Tuning a minibinder against a Mesorhizobium TIR domain protein

The target is a CD-NTase-associated protein 12/Pycsar effector TIR domain-containing protein from an unclassified Mesorhizobium, possibly just one domain of it. The starting design is a helical minibinder of 82 residues. Every structure and binding outcome here is computed, not measured.

Target sequence: MGGGSGGSYTPINIDAITAAANERIQSAFKEERSILFVCNSADQNELQDRIKKSEALKKRPFDISTEGDAAVDKKAASAALVILFSNKSDDHSHINNAIVSASAHKKQSIYVKGDEAQTIPQYVAQFRVRTVSWSALLEILA

Starting design: NSSSSSSALTAKELGLVASAIGLSIQYEEVGASEEHKEEVEEILKELKEEKKEWEKKGVSKTLLRLIQVAIDAVEEILAKLQ

The binder initially leans on the target with its first and third helices. On helix 1, L14 lies against target Y123, Q126 and F127, and E29 against target I17. On helix 3, T62 hydrogen-bonds to target D73, R65 rests on target A104 and H105, L66 on target S103, A104 and F127, and V69 on target A104 and K106. Binder S5, in a loop, hydrogen-bonds to target N97. Each trial alters the current lead, the best design so far.

1. With S33L and T62K, would the binder be predicted to hold the target more firmly? No, far less firmly. Binder S33 sits in a loop without lasting target contact, whereas T62 nestles against target D73 and hydrogen-bonds to it. Lysine might seem a natural partner for aspartate, but it is much longer than threonine and may not fit. The variant has no reliable pose, so this is only an inference, and neither substitution is kept.

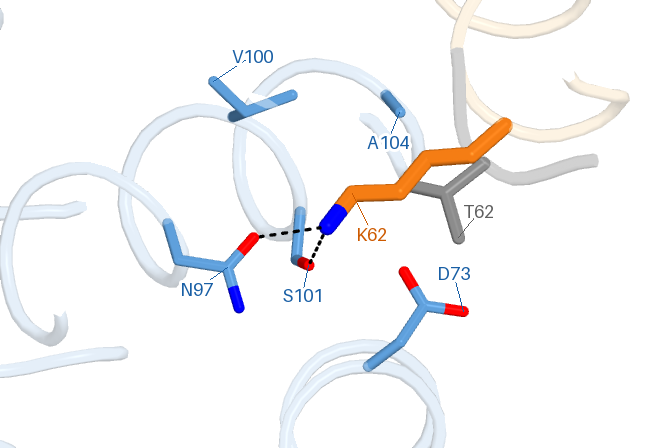
T62K is shown near target D73, V100 and A104, with the old side chain gray, the new one orange and target residues blue. Each close-up shows one of several predicted models, with close polar atoms joined by dashes; the text counts only contacts that most of the models share.

2. Do L14F, I25M and R65K weaken or strengthen the modelled grip? They weaken it greatly, and the starting design stays. Binder L14 lies against target Y123, Q126 and F127, I25 only grazes target R24, and R65 covers target A104 and H105. Phenylalanine may be too broad for the leucine's place, and lysine lacks arginine's flat tip. With no dependable pose for the variant, the blame cannot be divided.

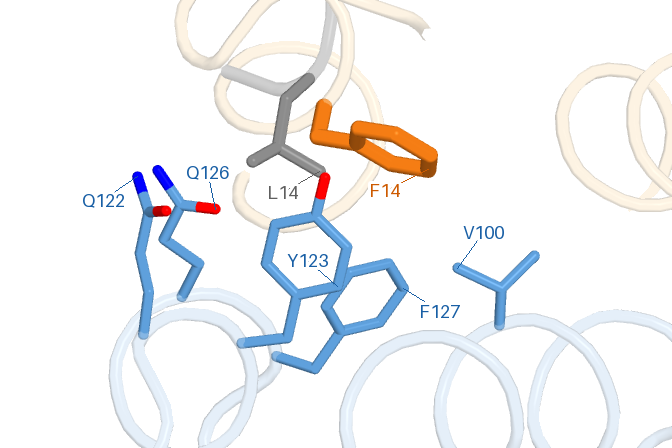
L14F is shown beside target Y123, Q126 and F127.

3. Does the T62N, R65A variant lose or gain predicted affinity? It loses a great deal and is set aside. Both substitutions fall on helix 3. Asparagine can hydrogen-bond but lacks the branched shape that threonine presents to target D73, while alanine removes most of the side chain that meets target A104 and H105. Either change could loosen this helix, though no convincing pose emerges to show how.

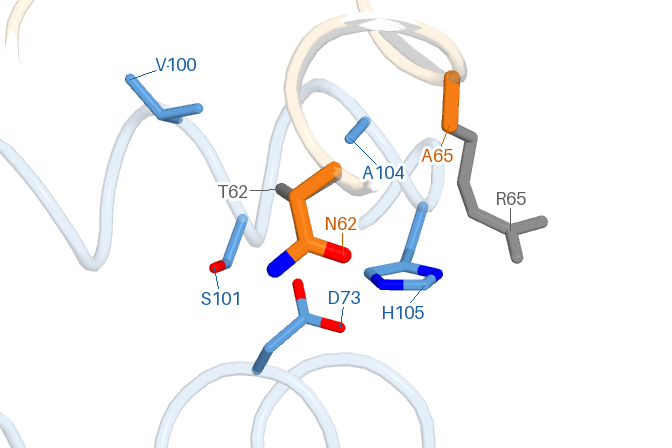
T62N and R65A are laid onto the earlier design's pose, near target D73, A104 and H105.

4. Would L66F and V69T give a firmer hold in the model? No, a much weaker one, with no trustworthy pose, so both are dropped. Binder L66 fits among target S103, A104 and F127, and V69 lies on target A104 and K106. One substitution adds a rigid ring, and the other puts a hydroxyl in place of a methyl. This patch may prefer modest, nonpolar side chains.

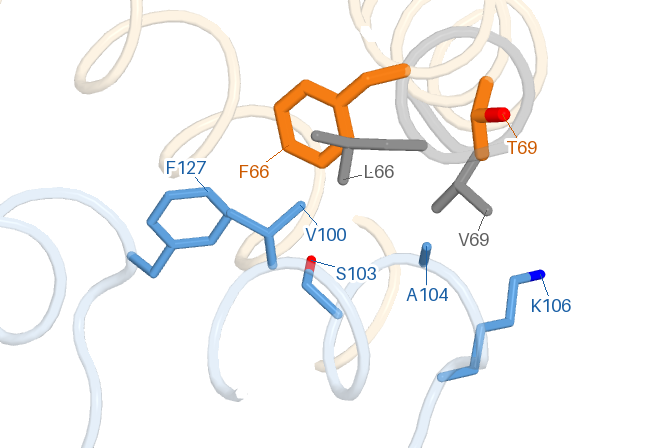
L66F and V69T are shown with target S103, A104, K106 and F127.

5. What do Q26S, T62S and V69M do to the predicted grip? They weaken it sharply, leaving the pose uncertain and the current lead unchanged. Binder Q26 has no regular partner on the target at this stage. Serine keeps T62's hydroxyl but loses its methyl beside target D73, and methionine replaces compact V69 with a long, flexible chain near target A104 and K106. Short, branched side chains may suit both helix 3 sites, though neither is tested alone.

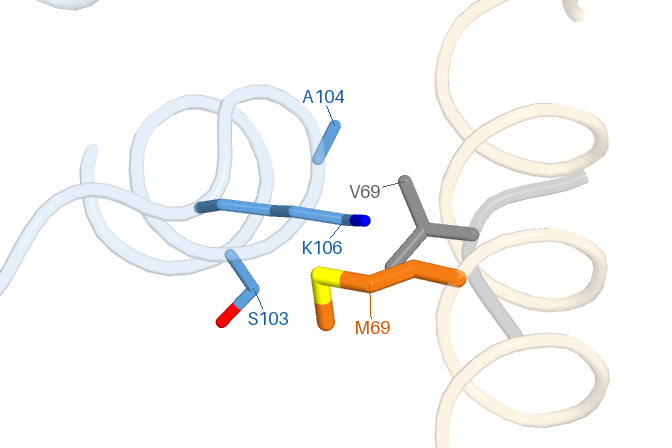
V69M is shown beside target S103, A104 and K106.

6. Is affinity expected to fall or rise with E35F and E50I? It rises, and this variant becomes the current lead. Binder position 35 is in a loop and position 50 on helix 2, and neither holds a target contact before or after. The pose shifts, however, and binder L14 loses touch with target Q126. Trading glutamates for hydrophobic residues might alter how the binder settles, but the contacts do not explain the gain.

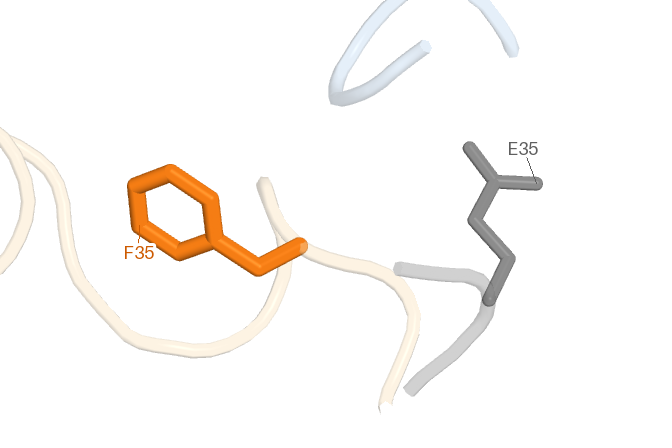
E35F is shown with the old binder laid onto the new pose and no target residue close enough to draw.

7. Would the binder be expected to cling more tightly with V30F, S33L and V69E? No, far less tightly, and all three are discarded. In the current lead, V30 on helix 1 rests against target I12 and I17, where a ring could be crowded, and S33 still has no lasting contact. Glutamate at 69 might pair with target K106, but it also brings charge against nonpolar target A104. No credible pose is found to settle the matter.

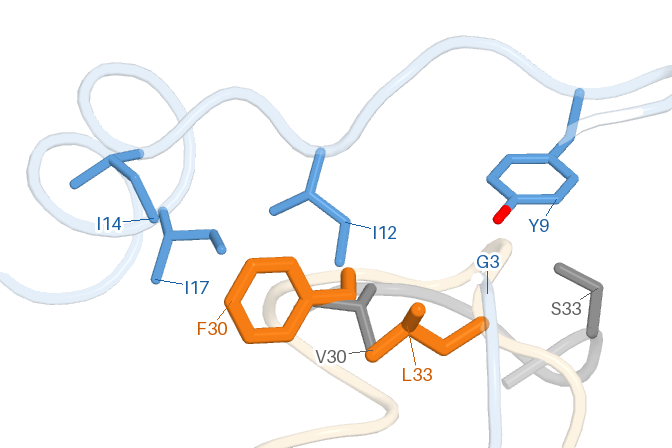
V30F and S33L are laid onto the earlier design's pose, near target Y9, I12 and I17.

8. Do L14I, A18G and Q26E loosen or tighten the computed grip? They tighten it greatly, and all three carry forward. Binder L14 has been resting on target Y123, and I14 reaches target F127 as well. Binder A18 presses on target Q126 and F127, which G18 only brushes. Removing that methyl may let helix 1 draw closer, since binder S19 now hydrogen-bonds to the backbone of target Q126, including through its own backbone. Meanwhile, Q26's hydrogen bond to target R128 gives way to a salt bridge from E26, which also lies against that arginine and target I17. Each change is plausible, but none can claim the gain alone.

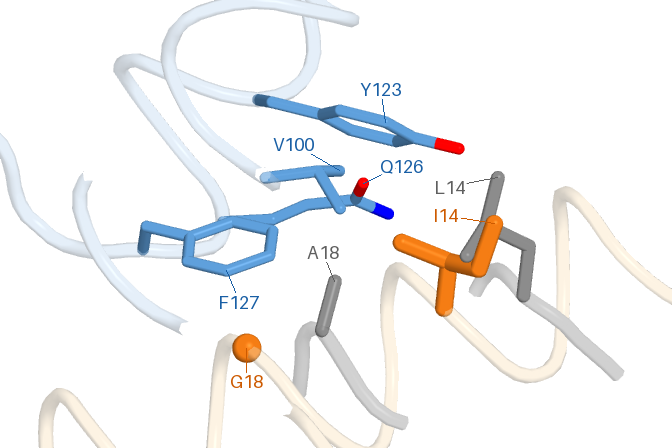
L14I and A18G are shown with target Y123, Q126 and F127.

9. Does predicted affinity go down or up with E29R and E34R? It goes down, so the current lead stands. Binder E29 lies on target I17 and A20 and forms a salt bridge with target R24. Arginine keeps only the I17 contact and puts positive charge near R24, a likely source of repulsion. Binder position 34, in a loop, is marginal either way, skimming target T10 and I12 before and only I12 after. Binder S19 also loses its backbone-to-backbone bond, and E26 its snug fit on target I17 and R128.

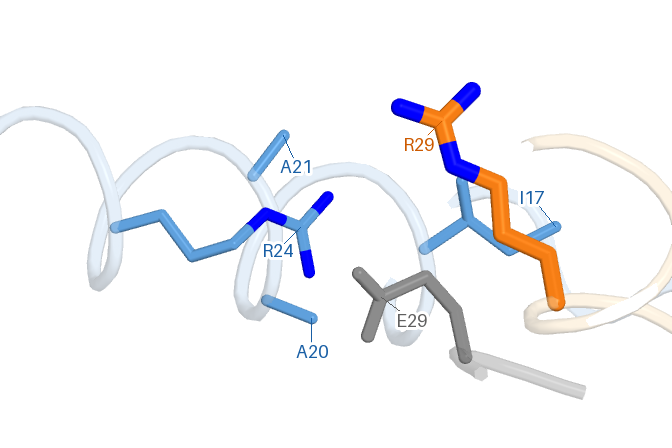
E29R is shown facing target I17, A20 and R24.

10. Would I14Y and E29Y secure the target better in the prediction? No, far less well, and neither is retained. Binder Y14 keeps target Y123 but loses F127, while Y29 touches target A20 without the I17 contact or the salt bridge to R24. Binder I21 picks up target F127 and binder E28 pairs with target R24, evidently too little compensation. Binder S19 also loses a hydrogen bond, and E26 fits less closely on target R128. As in trial 2, a ring at position 14 accompanies a large loss.

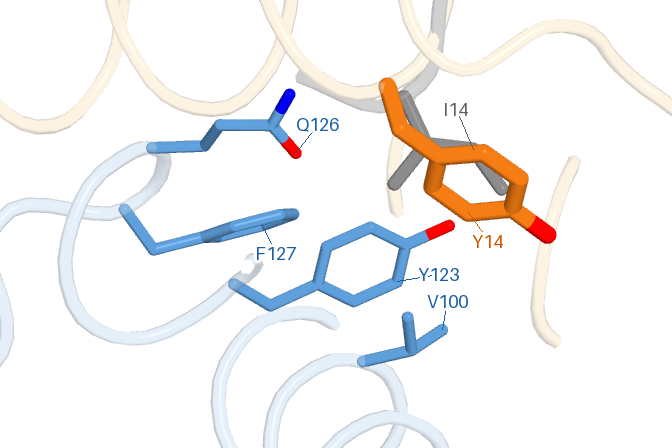
I14Y is shown with target Y123, Q126 and F127.

11. Is the modelled grip weaker or stronger with L23I and E29D? It is stronger, and this becomes the current lead. On helix 1, L23 scarcely reaches target R128, whereas I23 settles against it. The shorter D29 gives up target I17 but keeps A20 and the salt bridge to R24. This suggests that charge matters more than length at position 29, although the gain could come from either substitution.

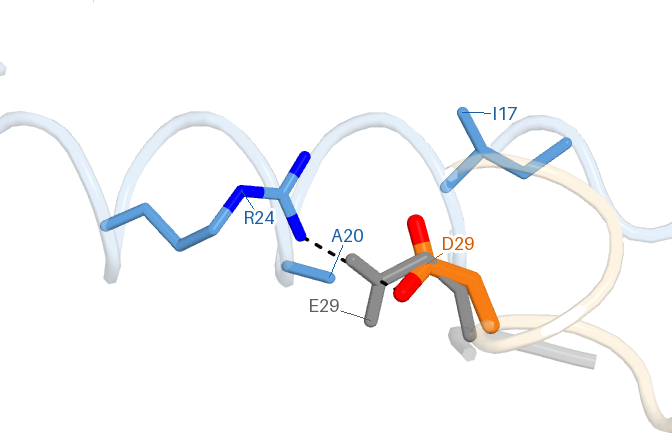
E29D is shown with target I17, A20 and R24.

12. Does the L16K, K61E variant lose or gain computed affinity? Neither, to any clear degree, so it is not adopted. Binder positions 16 and 61, on helices 1 and 3, make no sustained target contact with old or new side chains, which probably explains the tolerance. Binder S19 loses one hydrogen bond to the backbone of target Q126 without an evident cost.

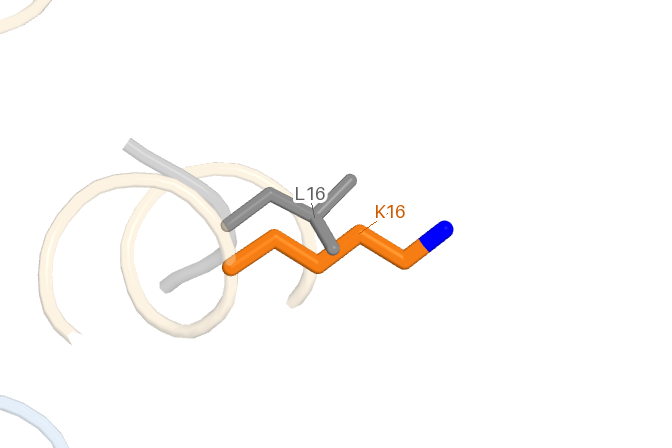
L16K is shown with no target residue close enough to draw.

13. Would A8K and L63H make the predicted hold firmer? No, it is about as firm as before, and the current lead remains. Binder position 8, early in helix 1, has no stable target contact as alanine or lysine. On helix 3, L63 just brushes target V100, and H63 lies properly against it. An added contact need not bring a predicted benefit.

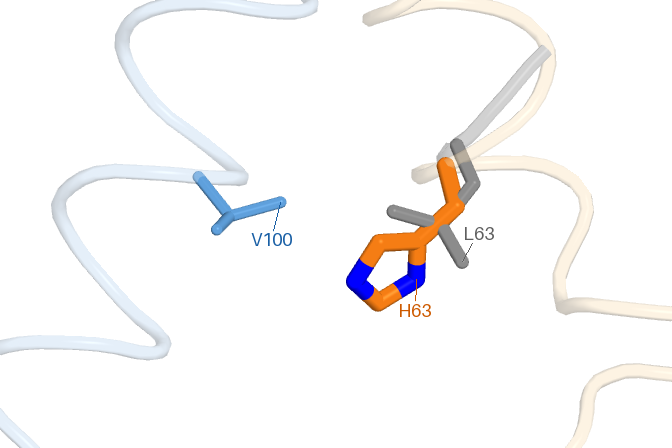
L63H is shown beside target V100.

14. Are G18L and D29L expected to weaken or strengthen the grip? They weaken it severely, leave no reliable pose and are rejected. Binder G18 passes close to target Q126 and F127, where leucine probably lacks room. Binder D29 rests on target A20 and pairs with target R24, and leucine cannot form that salt bridge. Either substitution could account for the loss.

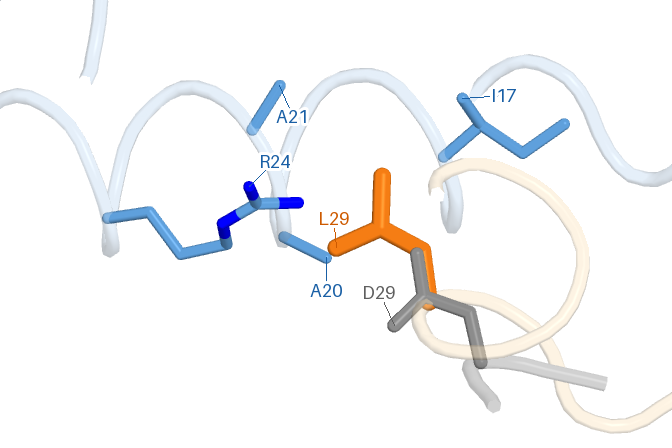
D29L is shown with target I17, A20 and R24.

15. Do G15L and E26R cost or add affinity in the model? They cost a great deal, and neither is kept. Binder G15 skims target Y123 and Q126, while L15 lies against both and target Q122. But R26 trades E26's contacts with target I17 and R128, salt bridge included, for like charge near R128. Binder S19 exchanges a bond to the backbone of target Q126 for another with that residue, and binder I23 and D29 slip off target R128 and A20, respectively. Repulsion is a likely cause, though leucine may also wedge the helix away.

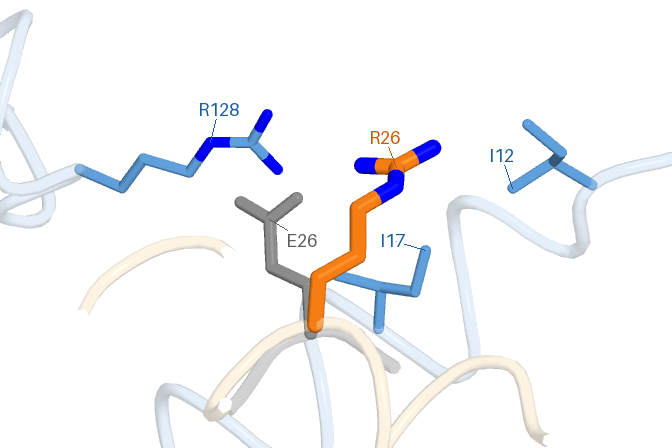
E26R is shown with target I12, I17 and R128.

16. With A8K, A11D and I25Q, would the modelled binder hold on more firmly? No, about as firmly, so the current lead stays. All three lie on helix 1. Position 8 again has no lasting contact, and position 11 only grazes target Y123 as either alanine or aspartate. Q25 leans on target R24, which I25 hardly reaches, but the closer contact brings no clear gain.

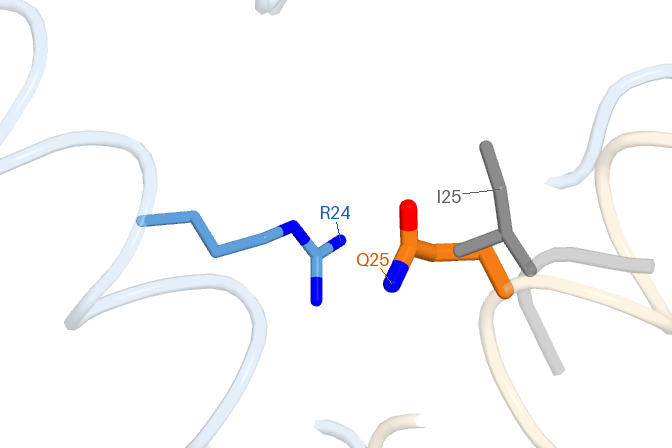
I25Q is shown beside target R24.

The best design overall is that of trial 11, carrying L14I, A18G, L23I, Q26E, E29D, E35F and E50I. It is predicted to bind far better than the start, and its interface is modelled with confidence.

Final design: NSSSSSSALTAKEIGLVGSAIGISIEYEDVGASEFHKEEVEEILKELKEIKKEWEKKGVSKTLLRLIQVAIDAVEEILAKLQ

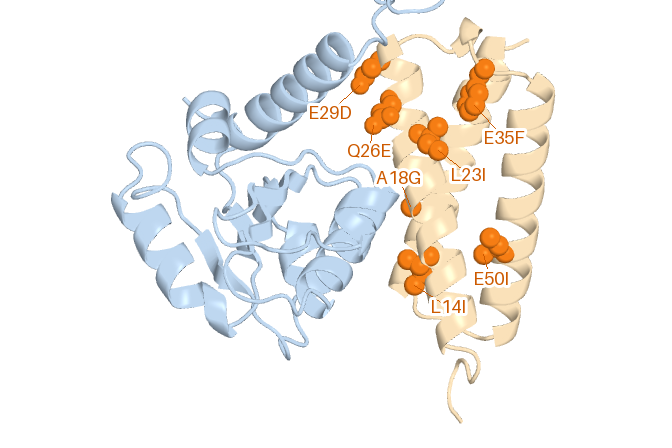
The final complex is shown with the target pale blue, the binder pale orange and side chains that differ from the start as orange spheres.

What does this target want? Since substitutions come in groups, the preferences are inferences. Along binder helix 1, the predictions favor acidic residues facing target arginines: E26 for R128 and D29 for R24. They favor branched, nonpolar side chains, with I14 on target Y123 and F127, I23 on target R128 and V30 on target I17. They also favor glycines at 15 and 18, leaving room for binder S19 to bond with the backbone of target Q126.

On helix 3, the predictions favor keeping T62 against target D73, and R65, L66 and V69 around target A104. They disfavor designs with rings at binder positions 14, 30 or 66, leucine at 15 or 18, or a neutral residue at 29, and designs that set positive charge at 26 or 29 against the target's arginines.